# Editing a minibinder against a glutaredoxin family protein

The target is a glutaredoxin family protein from Gammaproteobacteria.

Target sequence: MAAAALQLFSRRGCHLCEDFERALQAWLEVHAPGLALEVIDIDGDEDLRKRYNADVPLLMLGDRLVLQYFFESDRMAQVVRQHV

Starting binder sequence: PLNFENNTPASMDALFYYFNDALFRLKRRGASEEDIERIIELYRAIDRAYREGRDIRDLVRELISLIERAL

Co-folded model of the target and the binder:
């Protein structure tokens, strides 16, 4: 069984990014512990930096935008339910 | 406060962290969704102007003023 992966595009030293990741991990631990999360530091890749510079924190599931800037549990639950 | 007078990569990095920290603090203080959305829209306008090689100084001053009033 292949587990889907969430991707959180982030930057180090970004308070909003750190707060988002903390809330997201806490939510996943309770509501979707089997759903993988990959945290991607955009400063580690020039193409990512150029593409996502103004957009982080940005949470994606595949090609779908899940959340941006602020964690919100209602949207998170909605997206996770659609993804089995 | 930070000096964002020039369209340079270092200047835009400083603007990112300023904007990011401001949103974090505003959200924790319960700033209205309207204020937060306006600040985000203004930041995105600055990013667009920067990418297009336009002068961002007036927009950056406006962003700073808006954030300071909302905090």
């Amino acid at each position: 069984m292949a587990a889907a992966a969430l991707q959180l595009f982030s930057r180090r030293g970004c308070h909003l990014c750190e707060d988002f990741e903390r809330a997201l991990q806490a939510w996943l631990e309770v509501h979707a512990p089997g759903l993988a999360l990959e945290v991607i530091d955009i400063d580690g890749d020039e193409d990512l930096r150029k593409r996502y510079n103004a957009d982080v924190p940005l949470l994606m599931l595949g090609d779908r935008l899940v959340l941006q800037y602020f964690f919100e549990s209602d949207r998170m639950a909605q997206v996770v339910r659609q993804h089995v | 406060p930070l000096n964002f007078e020039n369209n340079t990569p270092a200047s835009m990095d400083a603007l990112f962290y300023y904007f990011n920290d401001a949103l974090f603090r505003l959200k924790r203080r319960g700033a209205s969704e309207e204020d937060i959305e306006r600040i985000i829209e203004l930041y995105r306008a600055i990013d667009r102007a920067y990418r297009e090689g336009r002068d961002i100084r007036d927009l950056v001053r406006e962003l700073i003023s808006l954030i300071e009033r909302a905090l």

All structures here are computer models, and every effect on binding is predicted from them rather than measured.

## Design 1: Y17F

Binder Tyr17, in helix 1, packs against target Arg11, Gly13 and Cys14 and hydrogen-bonds to the Arg12 backbone. The Y17F variant, modelled in complex with the target, is seemingly no different as a binder. Phenylalanine keeps the packing without the hydrogen bond, suggesting that the ring matters more than the hydroxyl. The starting design remains the current lead.

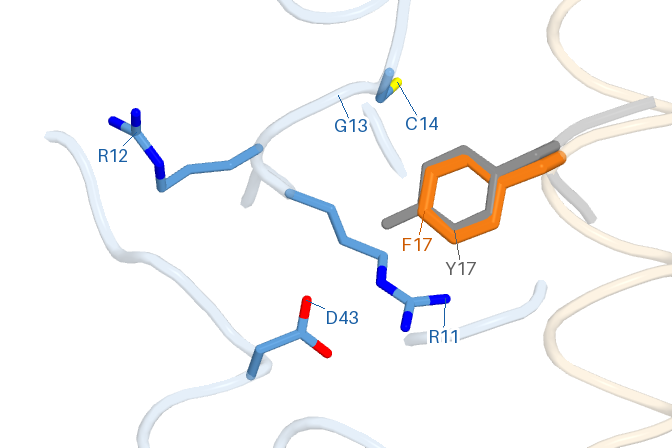
Y17F beside target Arg11, Arg12, Gly13 and Cys14, with the old side chain gray, the new one orange and target residues blue. In every panel, a dashed line is a polar contact in that particular model; a bond that most other predictions lack is treated as absent in the text.

## Design 2: I40R

Binder Ile40, in helix 2, rests against target Tyr69. Engagement of the target by the I40R variant is predicted to wane sharply. No reliable pose emerges; a long, charged side chain probably suits this aromatic patch poorly. Ile40 stays.

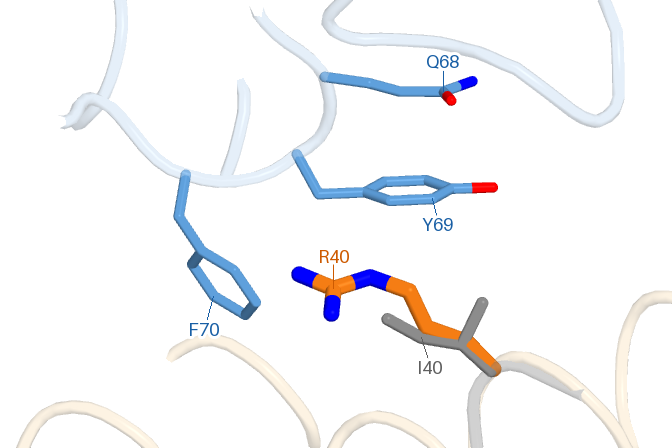
I40R, overlaid on the earlier pose, near target Gln68, Tyr69 and Phe70.

## Design 3: F16I

Binder Phe16, in helix 1, lies against target Arg11, Cys14 and Val56. Owing to F16I, the complex is predicted to weaken greatly. Its arrangement becomes uncertain, perhaps because isoleucine, branched close to the backbone, fits this space badly. The edit is dropped.

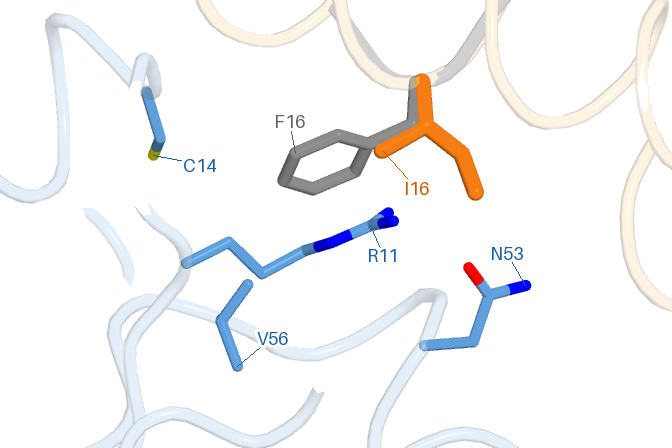
I16 of the F16I variant, overlaid on the earlier pose, near target Arg11, Cys14, Asn53 and Val56.

## Design 4: F24M

Binder Phe24, in helix 1, covers target His15, Leu16 and Asp19. Modelled with the target, the F24M variant is seemingly a much weaker binder. It docks differently, and Met24 finds no lasting contact. A flexible chain may be a poor substitute for the broad ring, which is retained.

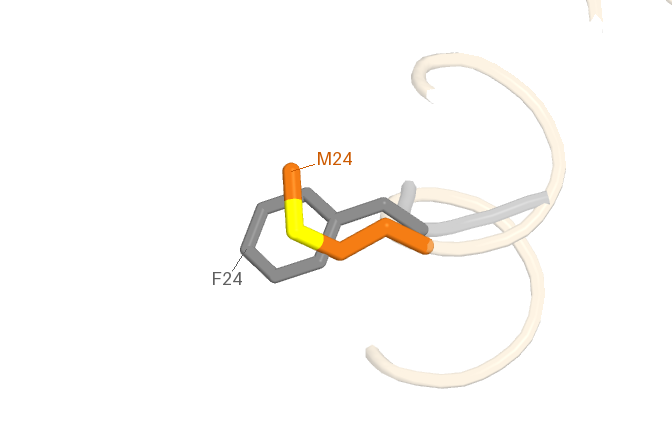
F24M with the two binders superimposed and no target residue near enough to draw.

## Design 5: F24Y+R44E

This design pairs an edit at Phe24 with one at binder Arg44, in helix 2, which forms a salt bridge with target Asp55 and a hydrogen bond with Gln68. Predicted engagement by the F24Y+R44E variant falls steeply. The pose changes, and neither new residue holds a contact. Glutamate could be repelled by target Asp55, but the added hydroxyl may also be responsible. Neither edit is kept.

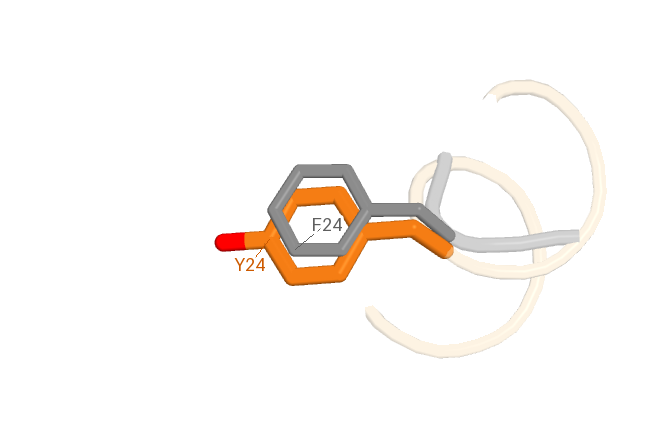
F24Y with the two binders superimposed and no target residue near enough to draw.

## Design 6: F16W+N20Y

One helical turn beyond Phe16, binder Asn20 packs against target Cys14 and Leu16 and hydrogen-bonds to the backbone of His15 and Leu16. Owing to F16W+N20Y, the computed complex weakens greatly. The model settles on no dependable pose. Either enlarged side chain might crowd the surface around target Cys14, and both are discarded.

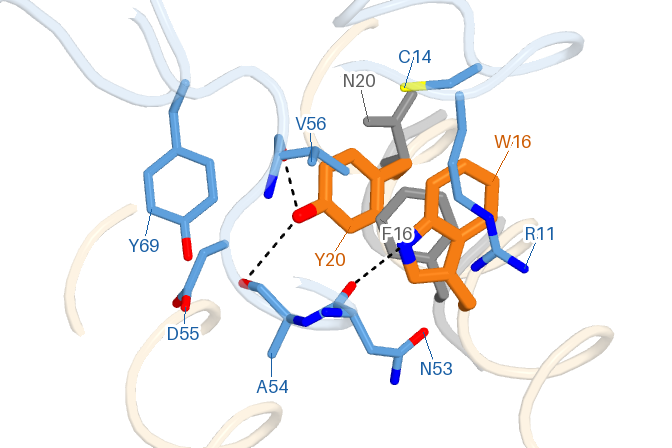
F16W+N20Y near target Arg11, Cys14, Asn53, Val56 and Tyr69.

## Design 7: Y43M

Binder Tyr43, in helix 2, packs against target Ala54. The Y43M variant is seemingly a far weaker binder in the model. It cannot be placed with confidence. The ring may support the binder's own helices as well, since the contact with alanine hardly explains so large a loss. Tyr43 stays.

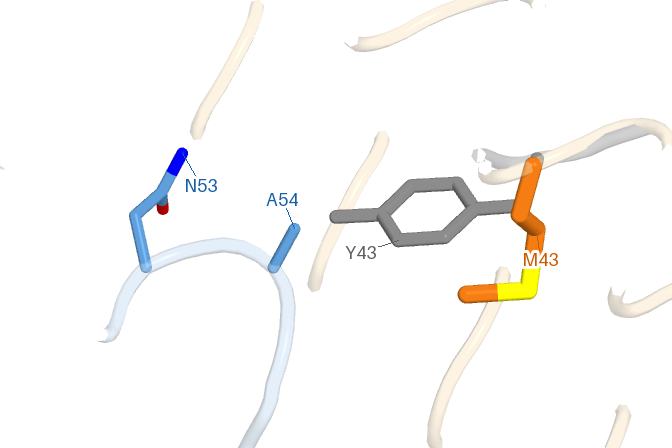
Y43M, overlaid on the earlier pose, near target Asn53 and Ala54.

## Design 8: F16L+F24L

Leucine replaces the binder rings that lie against target Arg11, Cys14 and Val56, and against His15, Leu16 and Asp19. Engagement by the F16L+F24L variant is predicted to wane. Binder Leu24 keeps its partners, whereas binder Leu16 moves to target Asn53. Binder Arg28 gains a salt bridge with target Asp19, but binder Asp13 loses its bridge to target Arg11 and binder Asn20 loses its backbone hydrogen bonds. These losses may outweigh the gain, though they cannot be assigned to either edit. The current lead stands.

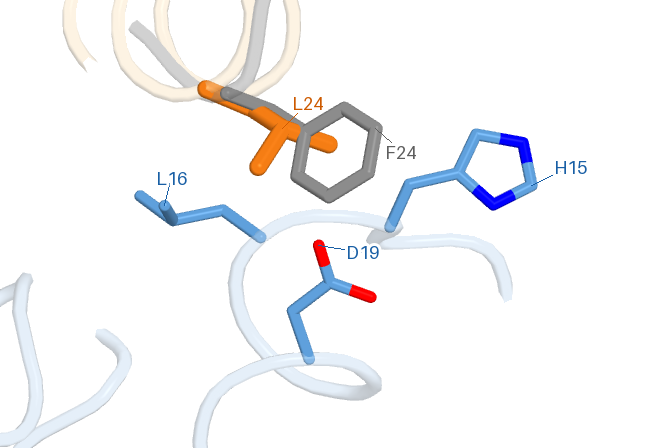
F24L against target His15, Leu16 and Asp19.

## Design 9: Y17I+R51F

Binder Tyr17 lies along the target's Arg11–Cys14 loop, while binder Arg51, in helix 2, hydrogen-bonds to the backbone of target Lys50. With Y17I+R51F, the complex is expected to weaken severely. No trustworthy pose results. Isoleucine lacks the flat ring and phenylalanine cannot donate the hydrogen bond, so either could be the cause. Both edits are dropped.

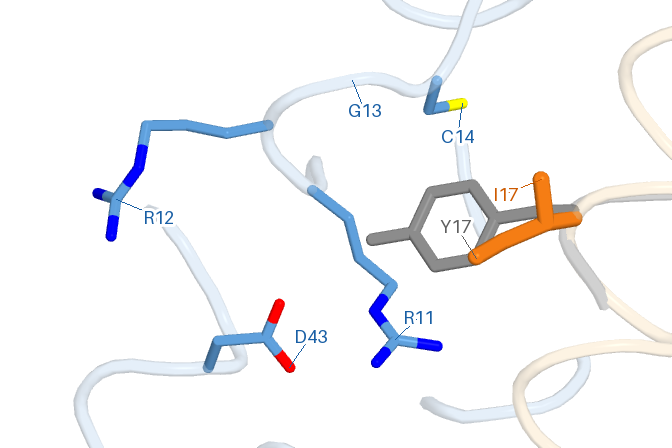
Y17I, overlaid on the earlier pose, near target Arg11, Arg12, Gly13 and Cys14.

## Design 10: F16Q

Glutamine replaces binder Phe16, the ring against target Arg11, Cys14 and Val56. The F16Q variant, modelled in complex with the target, is seemingly a stronger binder. Gln16 hydrogen-bonds to target Arg11 and packs against Asn53, and binder Tyr17 also gains a hydrogen bond to Arg11. Binder Asn20 switches its hydrogen bonding to the target's Val56 backbone, while binder Asp21 loses its bond to target His15. An amide apparently suits the polar neighbours here better than a hydrophobic group does. F16Q becomes the current lead.

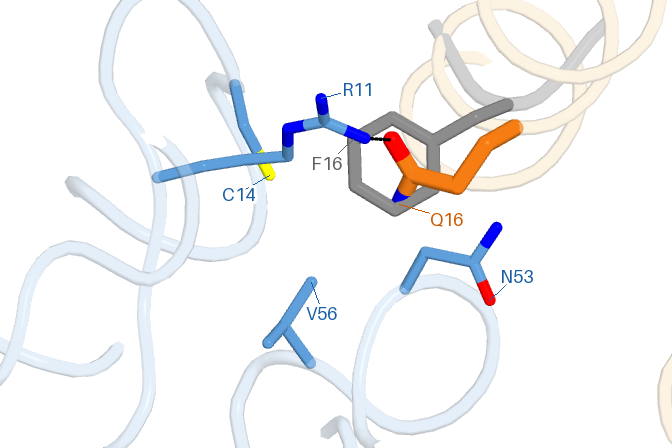
F16Q among target Arg11, Cys14, Asn53 and Val56.

## Design 11: Y17A+F24I

These edits remove the binder rings that cover the target's Arg11–Cys14 loop and its His15, Leu16 and Asp19. Computed engagement by the Y17A+F24I variant wanes sharply. The pose shifts and neither replacement stays in touch with the target. Binder Asn20 lets go of target Cys14 and Val56, and binder Ile36 leaves target Phe70. The rings probably help seat the binder, though their roles are not separated here. Both are retained.

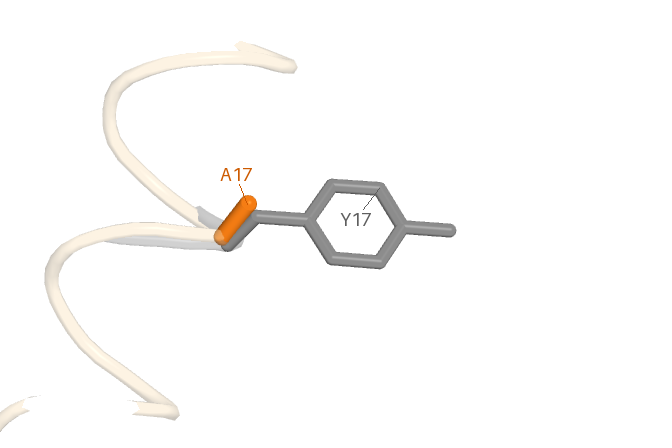
Y17A with the two binders superimposed and no target residue near enough to draw.

## Design 12: N20H

In the current lead, binder Asn20 sits against target Cys14 and Leu16 and hydrogen-bonds to the Val56 backbone. Owing to N20H, the complex is predicted to weaken greatly. The pose is uncertain, possibly because an imidazole ring is too bulky for the amide's place. Asn20 stays.

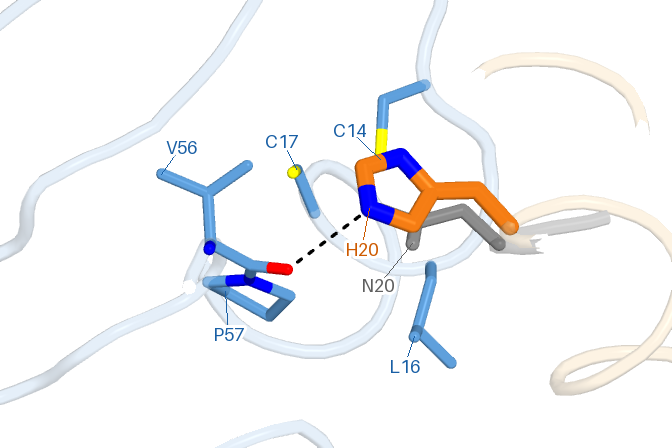
N20H among target Cys14, Leu16, Cys17, Val56 and Pro57.

## Design 13: F19M

Binder Phe19, in helix 1, packs against target Tyr69. The modelled F19M variant is seemingly a weaker binder. Met19 makes no consistent contact, and a new hydrogen bond from binder Asp13 to target Asn53 does not appear to compensate. Ring-to-ring packing is probably valuable here, and the edit is dropped.

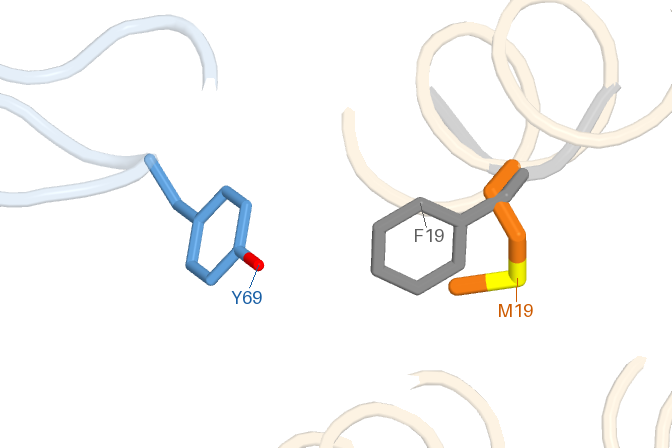
F19M beside target Tyr69.

## Design 14: K27M

Binder Lys27, in helix 1, lies against target Phe70. Engagement of the target by the K27M variant is predicted to wane. Methionine still packs against Phe70, so the contacts do not explain the loss. Lysine's charge may be useful near that ring and target Asp19. The current lead is unchanged.

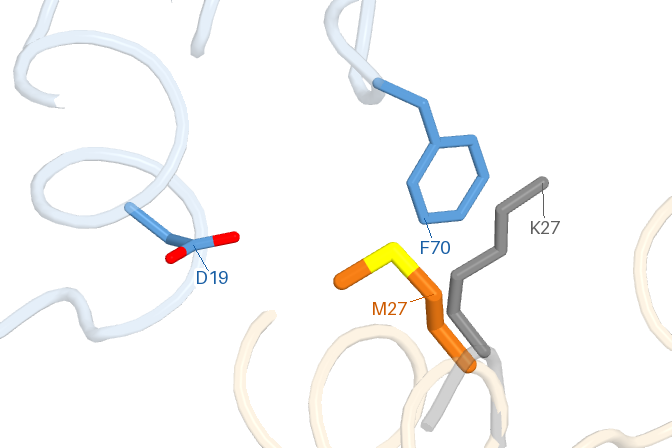
K27M near target Asp19 and Phe70.

## Design 15: Q16L+L23F

Binder Gln16 touches target Arg11 and Asn53, while binder Leu23, in helix 1, nestles among target Leu16, Tyr69 and Phe70. Owing to Q16L+L23F, the modelled complex weakens severely. No convincing pose is found. Leucine gives up the hydrogen bond to Arg11 and phenylalanine may overfill the hydrophobic patch; either could account for the result. Neither is kept.

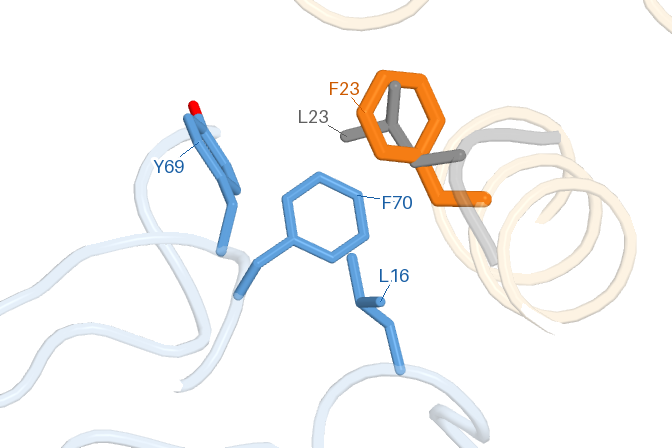
L23F among target Leu16, Tyr69 and Phe70.

## Design 16: D13E+Q16N

Binder Asp13, in helix 1, forms a salt bridge with target Arg11, to which binder Gln16 also hydrogen-bonds. The acid is lengthened and the amide shortened. The D13E+Q16N variant, modelled with the target, is seemingly a stronger binder.

Glu13 keeps the salt bridge, although it approaches the like-charged target Asp43. Asn16 keeps glutamine's contacts and adds a hydrogen bond to the target's Asn53 backbone. The backbone of binder Met12 now bonds to target Asn53, and binder Arg44 to the target's Ala54 backbone, while binder Tyr17 loses its bond to Arg11. A closer fit along this target segment may explain the gain, but neither edit can be credited alone. This design becomes the current lead.

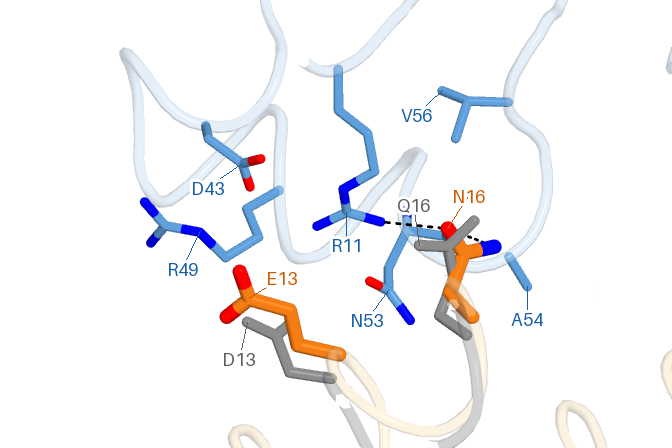
D13E+Q16N near target Arg11, Asp43, Asn53, Ala54 and Val56.

## Design 17: F24H+Y43I

Binder Phe24 covers target His15, Leu16 and Asp19, and binder Tyr43 meets target Ala54. Predicted engagement by the F24H+Y43I variant drops steeply. The model offers no reliable pose. Each position has already responded badly to methionine, so either edit could be removing necessary packing. Both are discarded.

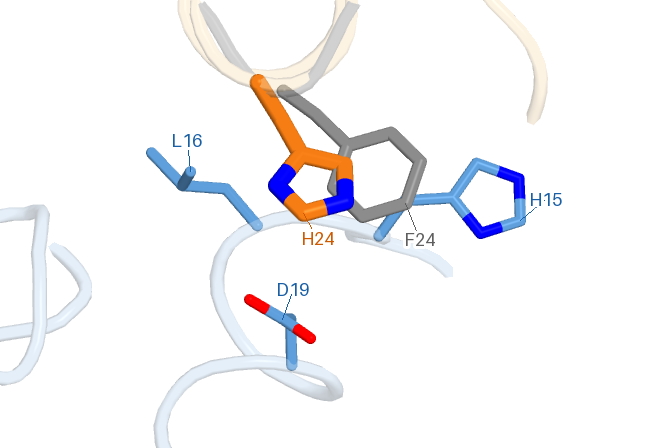
F24H, overlaid on the earlier pose, near target His15, Leu16 and Asp19.

## Design 18: N20H

Histidine is now tried in the current lead carrying Glu13 and Asn16, where binder Asn20 still contacts target Cys14, Leu16 and Val56. Owing to N20H, the complex is predicted to weaken greatly. His20 preserves these contacts, but binder Met12, Arg44 and Arg51 lose hydrogen bonds to target Asn53, Ala54 and Arg51, respectively. The larger side chain may prop the surfaces apart. Asn20 is retained.

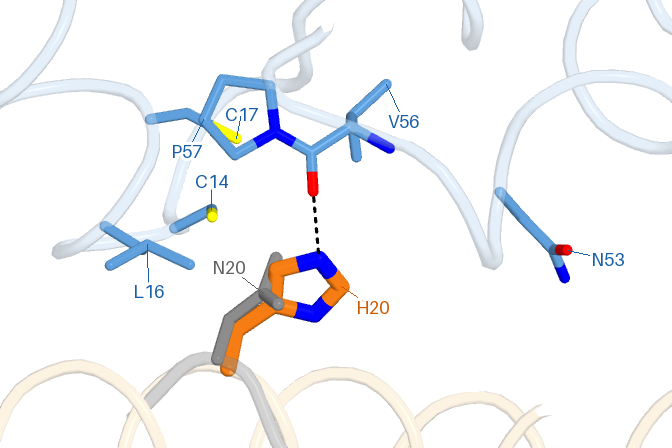
N20H among target Cys14, Leu16, Cys17, Asn53, Val56 and Pro57.

## Design 19: K27H

Histidine replaces binder Lys27 beside target Phe70. The K27H variant, modelled in complex, is seemingly a much weaker binder. His27 still touches Phe70, but binder Asn20 loses its hydrogen bond to the target's Val56 backbone. As with methionine, contact alone seems insufficient without lysine's charge or reach. The edit is dropped.

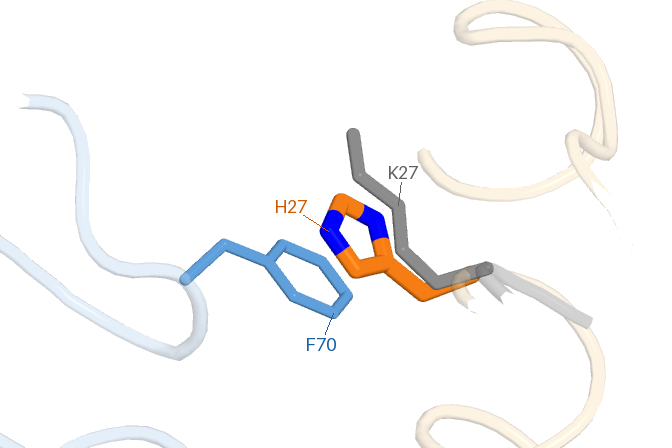
K27H beside target Phe70.

## The resulting binder

The best design overall is design 16, which differs from the start by D13E+F16N. It is predicted to bind far better than the starting design, with a confidently modelled interface.

Final binder sequence: PLNFENNTPASMEALNYYFNDALFRLKRRGASEEDIERIIELYRAIDRAYREGRDIRDLVRELISLIERAL

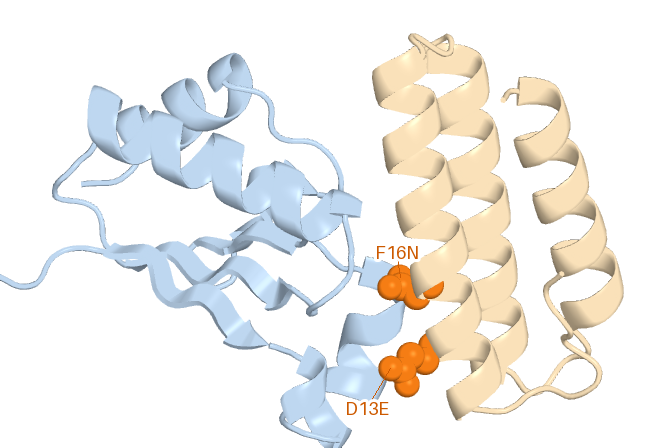
The whole final complex, with the target pale blue, the binder pale orange and side chains that differ from the start as orange spheres.

## What this target wants from a binder

Around target Arg11 and Asn53, the predictions favor polar partners: an acid at binder position 13 and an amide at 16, best as glutamate and asparagine together. Binder position 20 favors a compact asparagine that reaches the target backbone. Hydrophobic replacements at 16 and rings at 20 fare poorly, though several were tried only alongside other edits.

Elsewhere, the predictions favor aromatic packing. Binder Tyr17 or Phe17 covers the target's Arg11–Cys14 loop, Phe24 covers target His15 and Leu16, Phe19 meets target Tyr69, and Tyr43 meets target Ala54. The target's Tyr69–Phe70 patch is also served by binder Leu23, Ile36, Ile40 and Lys27. Binder Arg44 and Arg51 supply a salt bridge to target Asp55 and hydrogen bonds to the target backbone, although neither was edited alone.

The models argue against trading the rings at binder positions 19, 24 and 43 for methionine, putting arginine at 40, or replacing Lys27 with methionine or histidine, even where the immediate contact survives.